Biochemist: The target is a DUF1292 domain-containing protein from Clostridia: MDFSSIVLMERDKESGMLTKEIGSYKVDDGAQYITRAFCEEDIVHIAFDTGRDVEDWEYSAIYDNFSEESFQNSGFDISFDEDQYNPSWLVKFKFLDDHSEMESKISLLCKLIKKEIESSFEAIEGREEEYKEERD

The starting minibinder is: RLKFKLDIIPYRDQRGNPKKVSSKDIAVIIEAKLASDDDPNKYVARLLLYTGEIIQVIVNKSDLEYR

Backbone model:
């Protein structure tokens, strides 16, 4: 299911709860992978995952094939989020006051998310035995 | 603006734990779209919760209220 927008709200550091809506941003594609979004102390936090349940062999195989370089080259701080049910990542970047700039930044992020998740699944397609043998 | 009627809807959080969501937990209904061409009353709603989580749930049209 493809969705075309992201809503960003402030998160209160003390309570850990969202308080105030900052804005709604249109995106072309890729927002379906996003699992958490908020702004805290002028840092935008966006989490995403694979958007579907993975099998045990797919978990590390996806991480092995997912490239963080394109995110870093575009000004995103990205890292693995290892405590989640499916392969997951956390992204941080500085809040941009201008709505159009923020919309462009979020749209670029969603495009990179879709590209890397889908290419990672493509890279491991049909290679189950290869990855099971490697892990065993 | 769409508003979620009072119901308790199960979902699974990102750690794999079963959870329930009601209208009190929802900060924003981000989008809602028909779930399929075959049932005009089934929608996939994408919800931003006050915890910062974004979840997708299947709901009936009657669970949504336009304002």
């Amino acid at each position: 299911m493809d969705f075309s927008s992201i809503v960003l709200m402030e998160r209160d550091k003390e309570s850990g709860m969202l308080t105030k809506e900052i804005g709604s941003y249109k995106v072309d594609d890729g927002a379906q992978y996003i699992t958490r979004a908020f702004c805290e102390e002028d840092i935008v936090h966006i989490a995403f995952d694979t958007g579907r349940d993975v099998e045990d062999w797919e978990y590390s195989a996806i991480y092995d094939n997912f490239s963080e370089e394109s995110f870093q080259n575009s000004g995103f701080d990205i890292s693995f989020d290892e405590d989640q049910y499916n392969p997951s990542w956390l992204v941080k970047f500085k809040f941009l006051d201008d709505h159009s700039e923020m919309e462009s930044k979020i749209s670029l992020l969603c495009k990179l998310i879709k590209k890397e998740i889908e290419s990672s699944f493509e890279a491991i397609e049909g290679r189950e035995e290869e990855y099971k043998e490697e892990r065993d | 603006r769409l508003k979620f009627k009072l119901d308790i809807i199960p979902y699974r959080d990102q750690r794999g734990n079963p959870k329930k969501v009601s209208s009190k937990d929802i900060a924003v209904i981000i989008e809602a779209k028909l779930a399929s061409d075959d049932d005009p009353n089934k929608y996939v709603a994408r919800l931003l919760l006050y915890t910062g989580e974004i979840i997708q749930v299947i709901v009936n049209k009657s669970d949504l209220e336009y304002r």

Structural biologist: All structures and binding effects here are predicted, not measured.

Biochemist: The binder's strand residue Gln56 grazes the target's Met1 and Phe3. Does Q56N loosen the hold?

Structural biologist: No, the predicted hold is about the same, so Gln56 stays. The shorter asparagine makes no steady contact, suggesting those glancing touches contribute little.

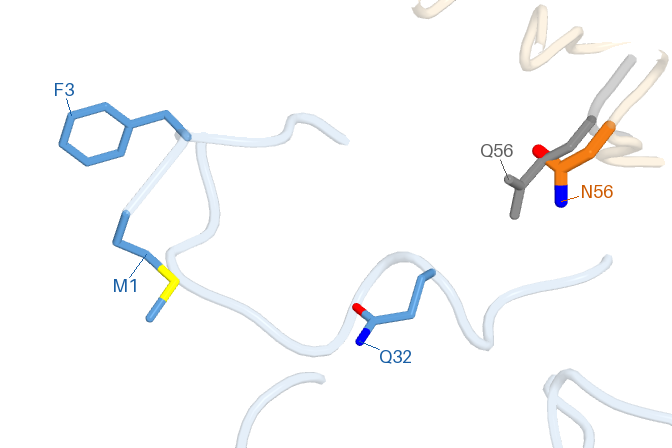
Q56N beside target Met1, Phe3 and Gln32, with the old side chain gray, the new one orange and target residues blue. Only one of the repeated predictions is pictured each time, with dashes for its possible hydrogen bonds; the text follows the consensus of the predictions, so the two can differ.

Biochemist: Leu49, on a binder strand, only brushes target Leu18. Is it true that L49W binds more poorly than the working design?

Structural biologist: Yes, predicted binding is far poorer. Tryptophan still just brushes Leu18. Binder Arg15 gains packing on target Tyr85, while binder Arg12 and Gln14 lose contacts, but these shifts don't clearly explain the drop.

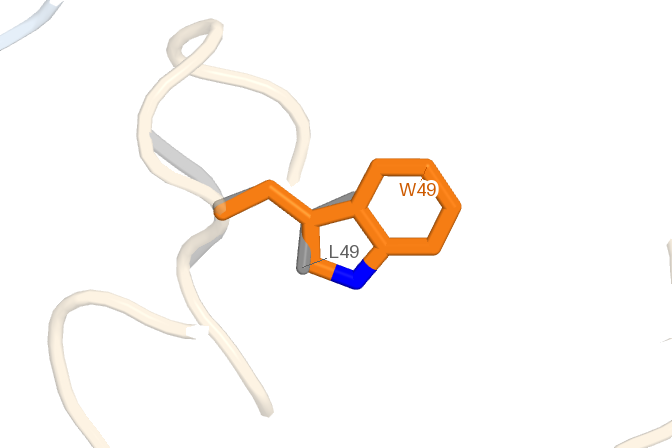
L49W, with no target residue close enough to draw.

Biochemist: Next door, binder Leu48 rests against target Val7, Met9 and Leu18. True or false: L48E/L49V would outperform the working design.

Structural biologist: False, it is predicted to underperform badly, and no reliable pose emerges. Burying a carboxylate in that hydrophobic patch is probably costly, though either replacement could contribute.

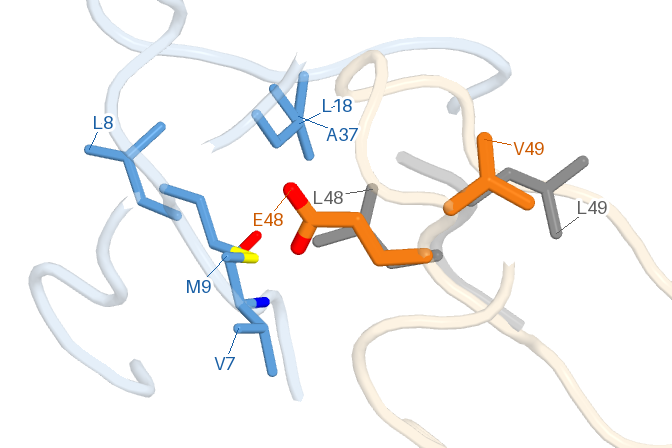
L48E/L49V overlaid on the working design's pose, near target Val7, Met9 and Leu18.

Biochemist: Binder loop residue Tyr50 lies against target Leu18, and their backbones hydrogen-bond. Does Y50I improve or worsen binding?

Structural biologist: It worsens predicted binding. Isoleucine keeps the backbone bond but packs against target Met17 instead, and binder Ile54 loses contact with target Arg36. The aromatic ring may cover Leu18 better.

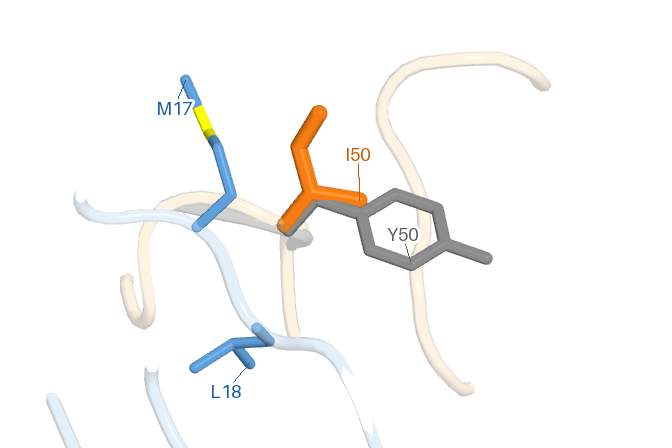
Y50I with target Met17 and Leu18.

Biochemist: Arg15, in a binder loop, skims target Asp83, Gln84 and Tyr85. How does predicted affinity respond to R15N?

Structural biologist: It holds about steady, and Arg15 stays. Asn15 hydrogen-bonds to target Asp53, while binder Arg12 loses its salt bridge there and its packing on target Tyr85. Gains and losses may roughly cancel.

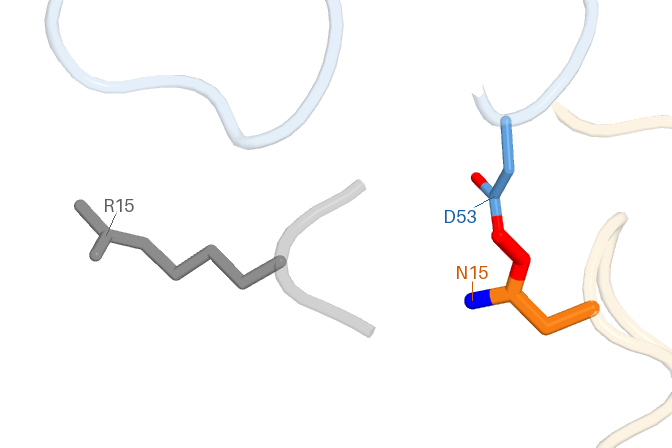
R15N beside target Asp53, with the old binder overlaid on the new pose.

Biochemist: Binder strand residue Glu31 packs against target Phe3 and Ser4 and hydrogen-bonds to Ser4 and Ser5. Tell me if changing it along with Arg15, in R15D/E31I, compromises binding.

Structural biologist: Yes, severely in the prediction, which gives no dependable pose. Isoleucine cannot make glutamate's hydrogen bonds, and aspartate may be repelled by nearby target acids, but their effects can't be separated.

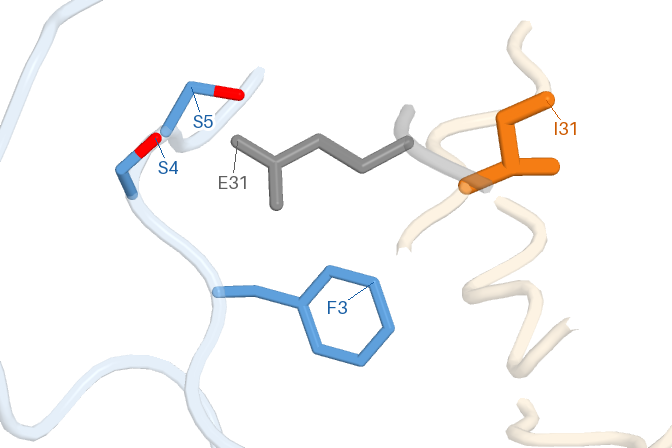
E31I overlaid on the working design's pose, with target Phe3, Ser4 and Ser5.

Biochemist: On the binder's strands, Val44 contacts target Met1 and Phe3, and Gly52 shares a backbone hydrogen bond with target Ala37. Does V44W/G52Q reduce the hold?

Structural biologist: Yes, the modelled hold is reduced. Gln52 keeps the backbone bond and adds contacts with target Arg11, Gly16, Leu18, Arg36 and Phe38, while Trp44 loses Phe3. Either side chain may be too bulky; extra contacts don't guarantee a better fit.

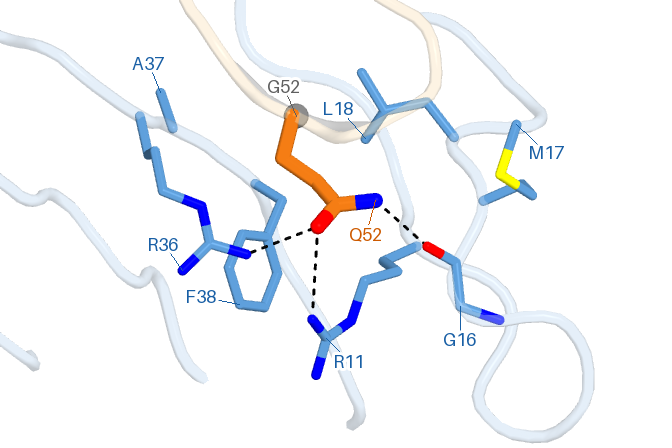
G52Q among target Arg11, Gly16, Leu18, Arg36, Ala37 and Phe38.

Biochemist: At that same glycine, is it true that G52A binds more poorly?

Structural biologist: No, it is predicted to bind more strongly and becomes the working design. Ala52 keeps the backbone bond and nestles against target Leu18 and Phe38, probably filling a small hydrophobic gap. Binder Gln14 also trades target Thr35 for hydrogen bonds to Asp49 and Asn86, and binder Arg12 loses its contacts. Both happen in the previous mutant too, so the methyl's fit is the likelier explanation.

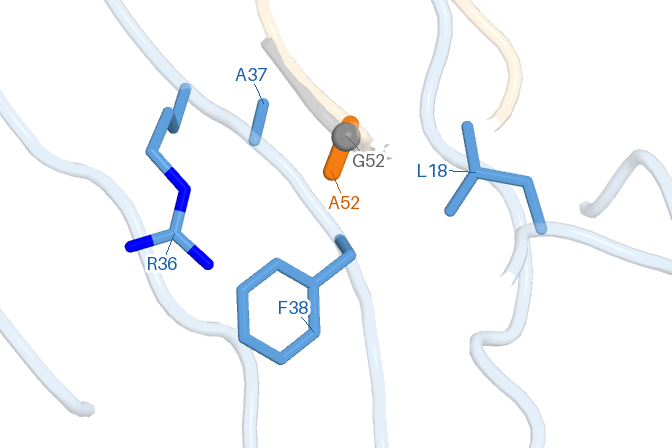
G52A with target Leu18, Arg36, Ala37 and Phe38.

Biochemist: Binder Arg15 now salt-bridges target Asp53 and leans on Tyr85, while binder strand residue Ala27 meets target Met9. True or false: R15W/A27L would outperform the working design.

Structural biologist: False, it is expected to do far worse, and the binder can't be placed confidently. Tryptophan cannot form the salt bridge, and leucine may crowd Met9.

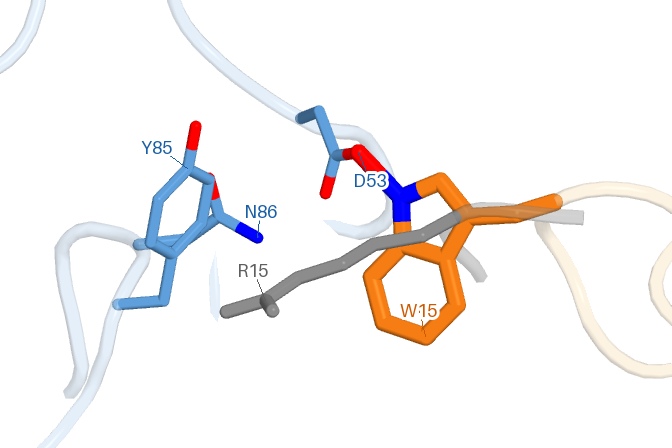
R15W with target Asp53, Tyr85 and Asn86.

Biochemist: Binder loop residue Gln14 has its new hydrogen bonds, and binder strand residue Arg46 touches target Phe3 and bonds to the backbone of Ala31. Does Q14N/R46Q improve or worsen binding?

Structural biologist: It greatly worsens predicted binding, leaving no trustworthy pose. Both replacements are shorter and may fall short of their partners.

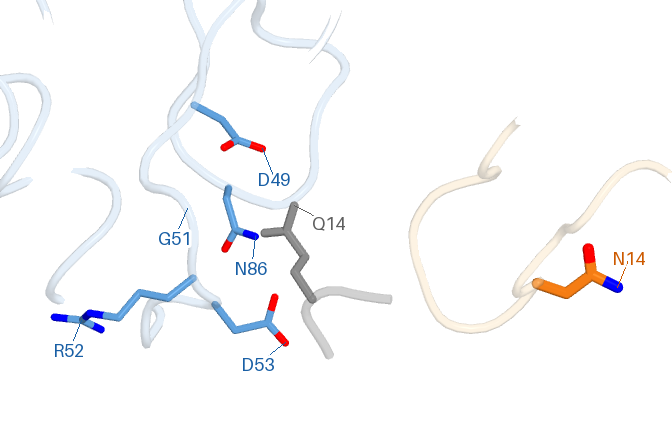
Q14N overlaid on the working design's pose, near target Asp49, Arg52 and Asn86.

Biochemist: Binder Leu48 occupies its hydrophobic patch. Binder strand residue Ile54 contacts target Ile6, Thr35 and Arg36, pairing backbones with Thr35. Describe the change in predicted affinity with L48I/I54T.

Structural biologist: It falls steeply, and the pose is uncertain. Isoleucine branches closer to the backbone than leucine, and threonine offers less nonpolar surface, so packing could suffer at either site.

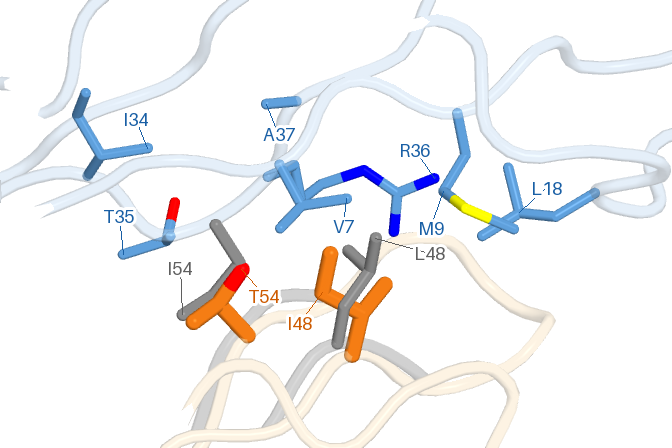
L48I/I54T with target Val7, Met9, Leu18, Ile34, Thr35 and Arg36.

Biochemist: Binder Glu31 still hydrogen-bonds to target Ser4, and binder Leu49 grazes target Leu18. Tell me if E31L/L49Y compromises binding.

Structural biologist: Yes, predicted binding is badly compromised, with no convincing pose. Leucine gives up the polar bonds, and position 49 may tolerate aromatic bulk poorly, as L49W suggests.

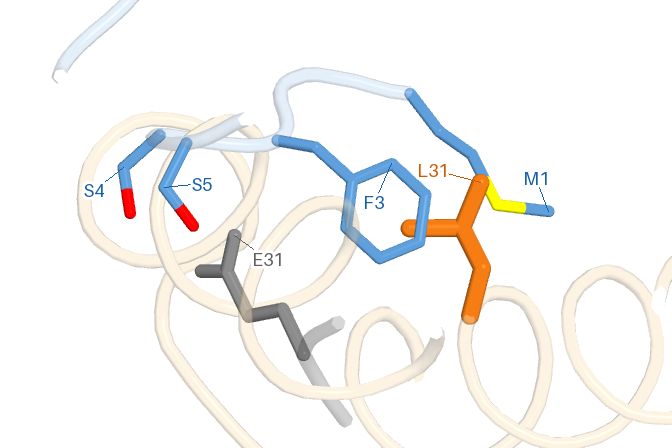
E31L overlaid on the working design's pose, with target Met1, Phe3, Ser4 and Ser5.

Biochemist: Binder loop residue Thr51 sits against target Met17, and binder strand residue Glu53 lightly touches target Thr35 and Arg36. Does T51D/E53R weaken the hold?

Structural biologist: No, the predicted hold becomes firmer, and both replacements join the working design. Neither new residue does more than skim the target, so their contacts don't explain it. The benefit may be indirect: binder Gln14 gains target Arg52, and binder Ile30 and Glu31 gain Ser5, although binder Ile54 loses target Ile6.

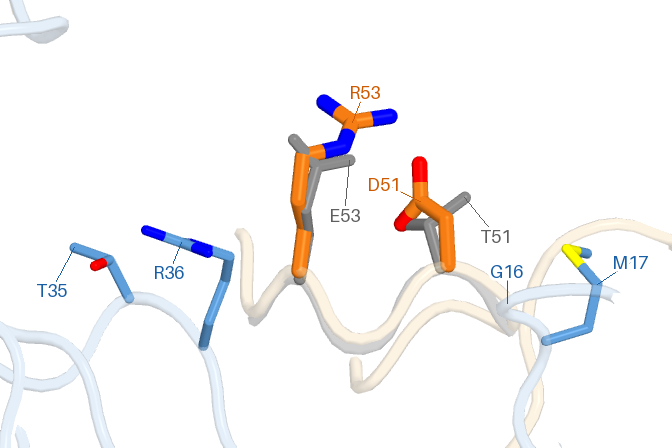
T51D/E53R with target Gly16, Met17, Thr35 and Arg36.

Biochemist: Binder Glu31 now bonds to the target backbone at Ser4 and Ser5, and binder Arg46 does so at Ala31, Gln32 and Ile34. Is it true that E31L/R46K binds more poorly?

Structural biologist: Yes, according to the prediction. Leu31 has no steady contact, and Lys46 keeps packing on target Phe3 but bonds only to Gln32. Binder Ala27 and Ile30 lose packing too. The thinner hydrogen-bond network is a plausible cause.

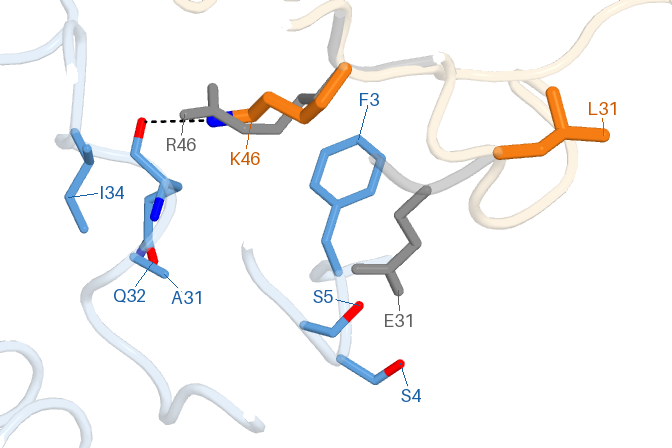
E31L/R46K with target Phe3, Ser4, Ser5, Ala31, Gln32 and Ile34.

Biochemist: Binder strand residue Lys20 has no lasting target contact, and binder Gln56 brushes target Phe3. True or false: K20E/Q56N would outperform the working design.

Structural biologist: True, it is predicted to outperform it, and both replacements are kept. Asn56 now packs against Phe3, while Glu20 has no steady contact. Q56N alone is neutral in the starting design, so the gain could reflect the changed background, the charge reversal or both.

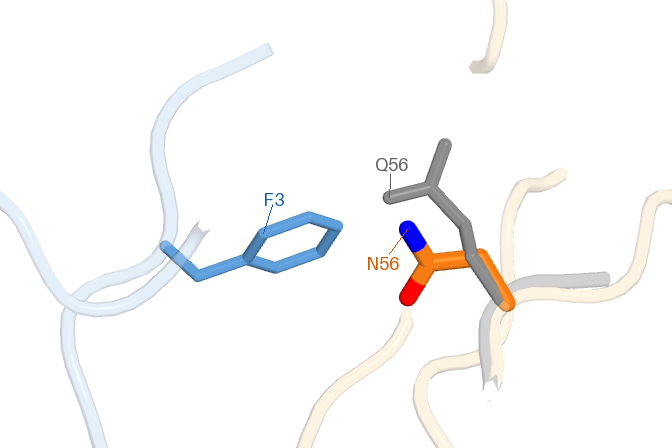
Q56N beside target Phe3.

Biochemist: Binder Leu48 still lies on target Val7, Met9 and Leu18. Does L48K improve or worsen binding?

Structural biologist: It sharply worsens modelled binding, and no reliable pose remains. This replacement isolates position 48, supporting the idea that the hydrophobic patch disfavors charge.

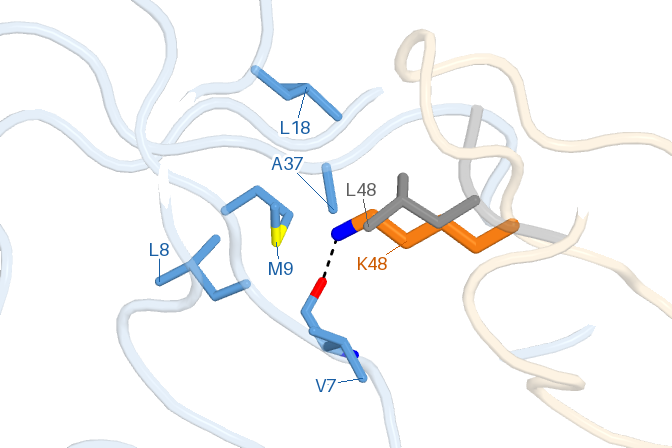
L48K overlaid on the working design's pose, near target Val7, Met9 and Leu18.

Biochemist: The binder's terminal Arg1 salt-bridges target Glu21. Binder Arg46 contacts target Phe3 and Gln32 and bonds to the Ala31 and Ile34 backbones. What happens to predicted affinity with R1N/R46F?

Structural biologist: It falls. Asn1 loses the salt bridge, and Phe46 rests on target Asp2 and Phe3 without arginine's hydrogen bonds. Binder Ile30 and Glu31 also lose contacts. Either missing arginine could be responsible.

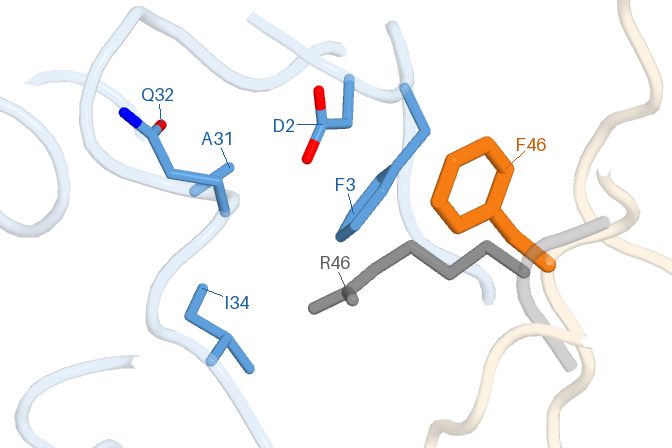
R46F with target Asp2, Phe3, Ala31, Gln32 and Ile34.

Biochemist: Which design is best overall?

Structural biologist: The one carrying K20E/T51D/G52A/E53R/Q56N, which has a confidently modelled interface and is predicted to bind far better than the start: RLKFKLDIIPYRDQRGNPKEVSSKDIAVIIEAKLASDDDPNKYVARLLLYDARIINVIVNKSDLEYR

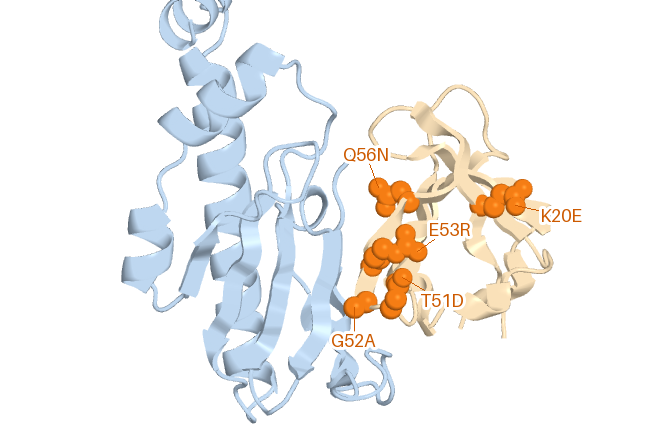
The final complex, with the target pale blue, the binder pale orange and side chains differing from the start as orange spheres.

Biochemist: What does this target want from a binder?

Structural biologist: The predictions favor a nonpolar center, with binder Leu48 on target Val7, Met9 and Leu18, flanked by binder Ala27, Val28 and Ile30. Binder Tyr50, Ala52 and Ile54 pair backbones with target Leu18, Ala37 and Thr35, respectively. Tyrosine is preferred to isoleucine at 50, and a small methyl to bare glycine at 52.

Around that center, they favor polar side chains with reach: binder Glu31 and Arg46 to the target backbone, binder Gln14 to target Asp49 and Asn86, and binder Arg15 to target Asp53, although asparagine is tolerated at 15 in the starting design. Binder Lys33, Val44 and Asn56 surround target Phe3. The evidence for T51D/E53R and K20E/Q56N applies only to the pairs.

They argue against charge at binder position 48 and large aromatics at 49. Less certainly, since the replacements come in pairs, they also disfavor hydrophobic residues at 31, losing arginine at 46, shortening 14 or 54, and bulky side chains at 27, 44 or 52.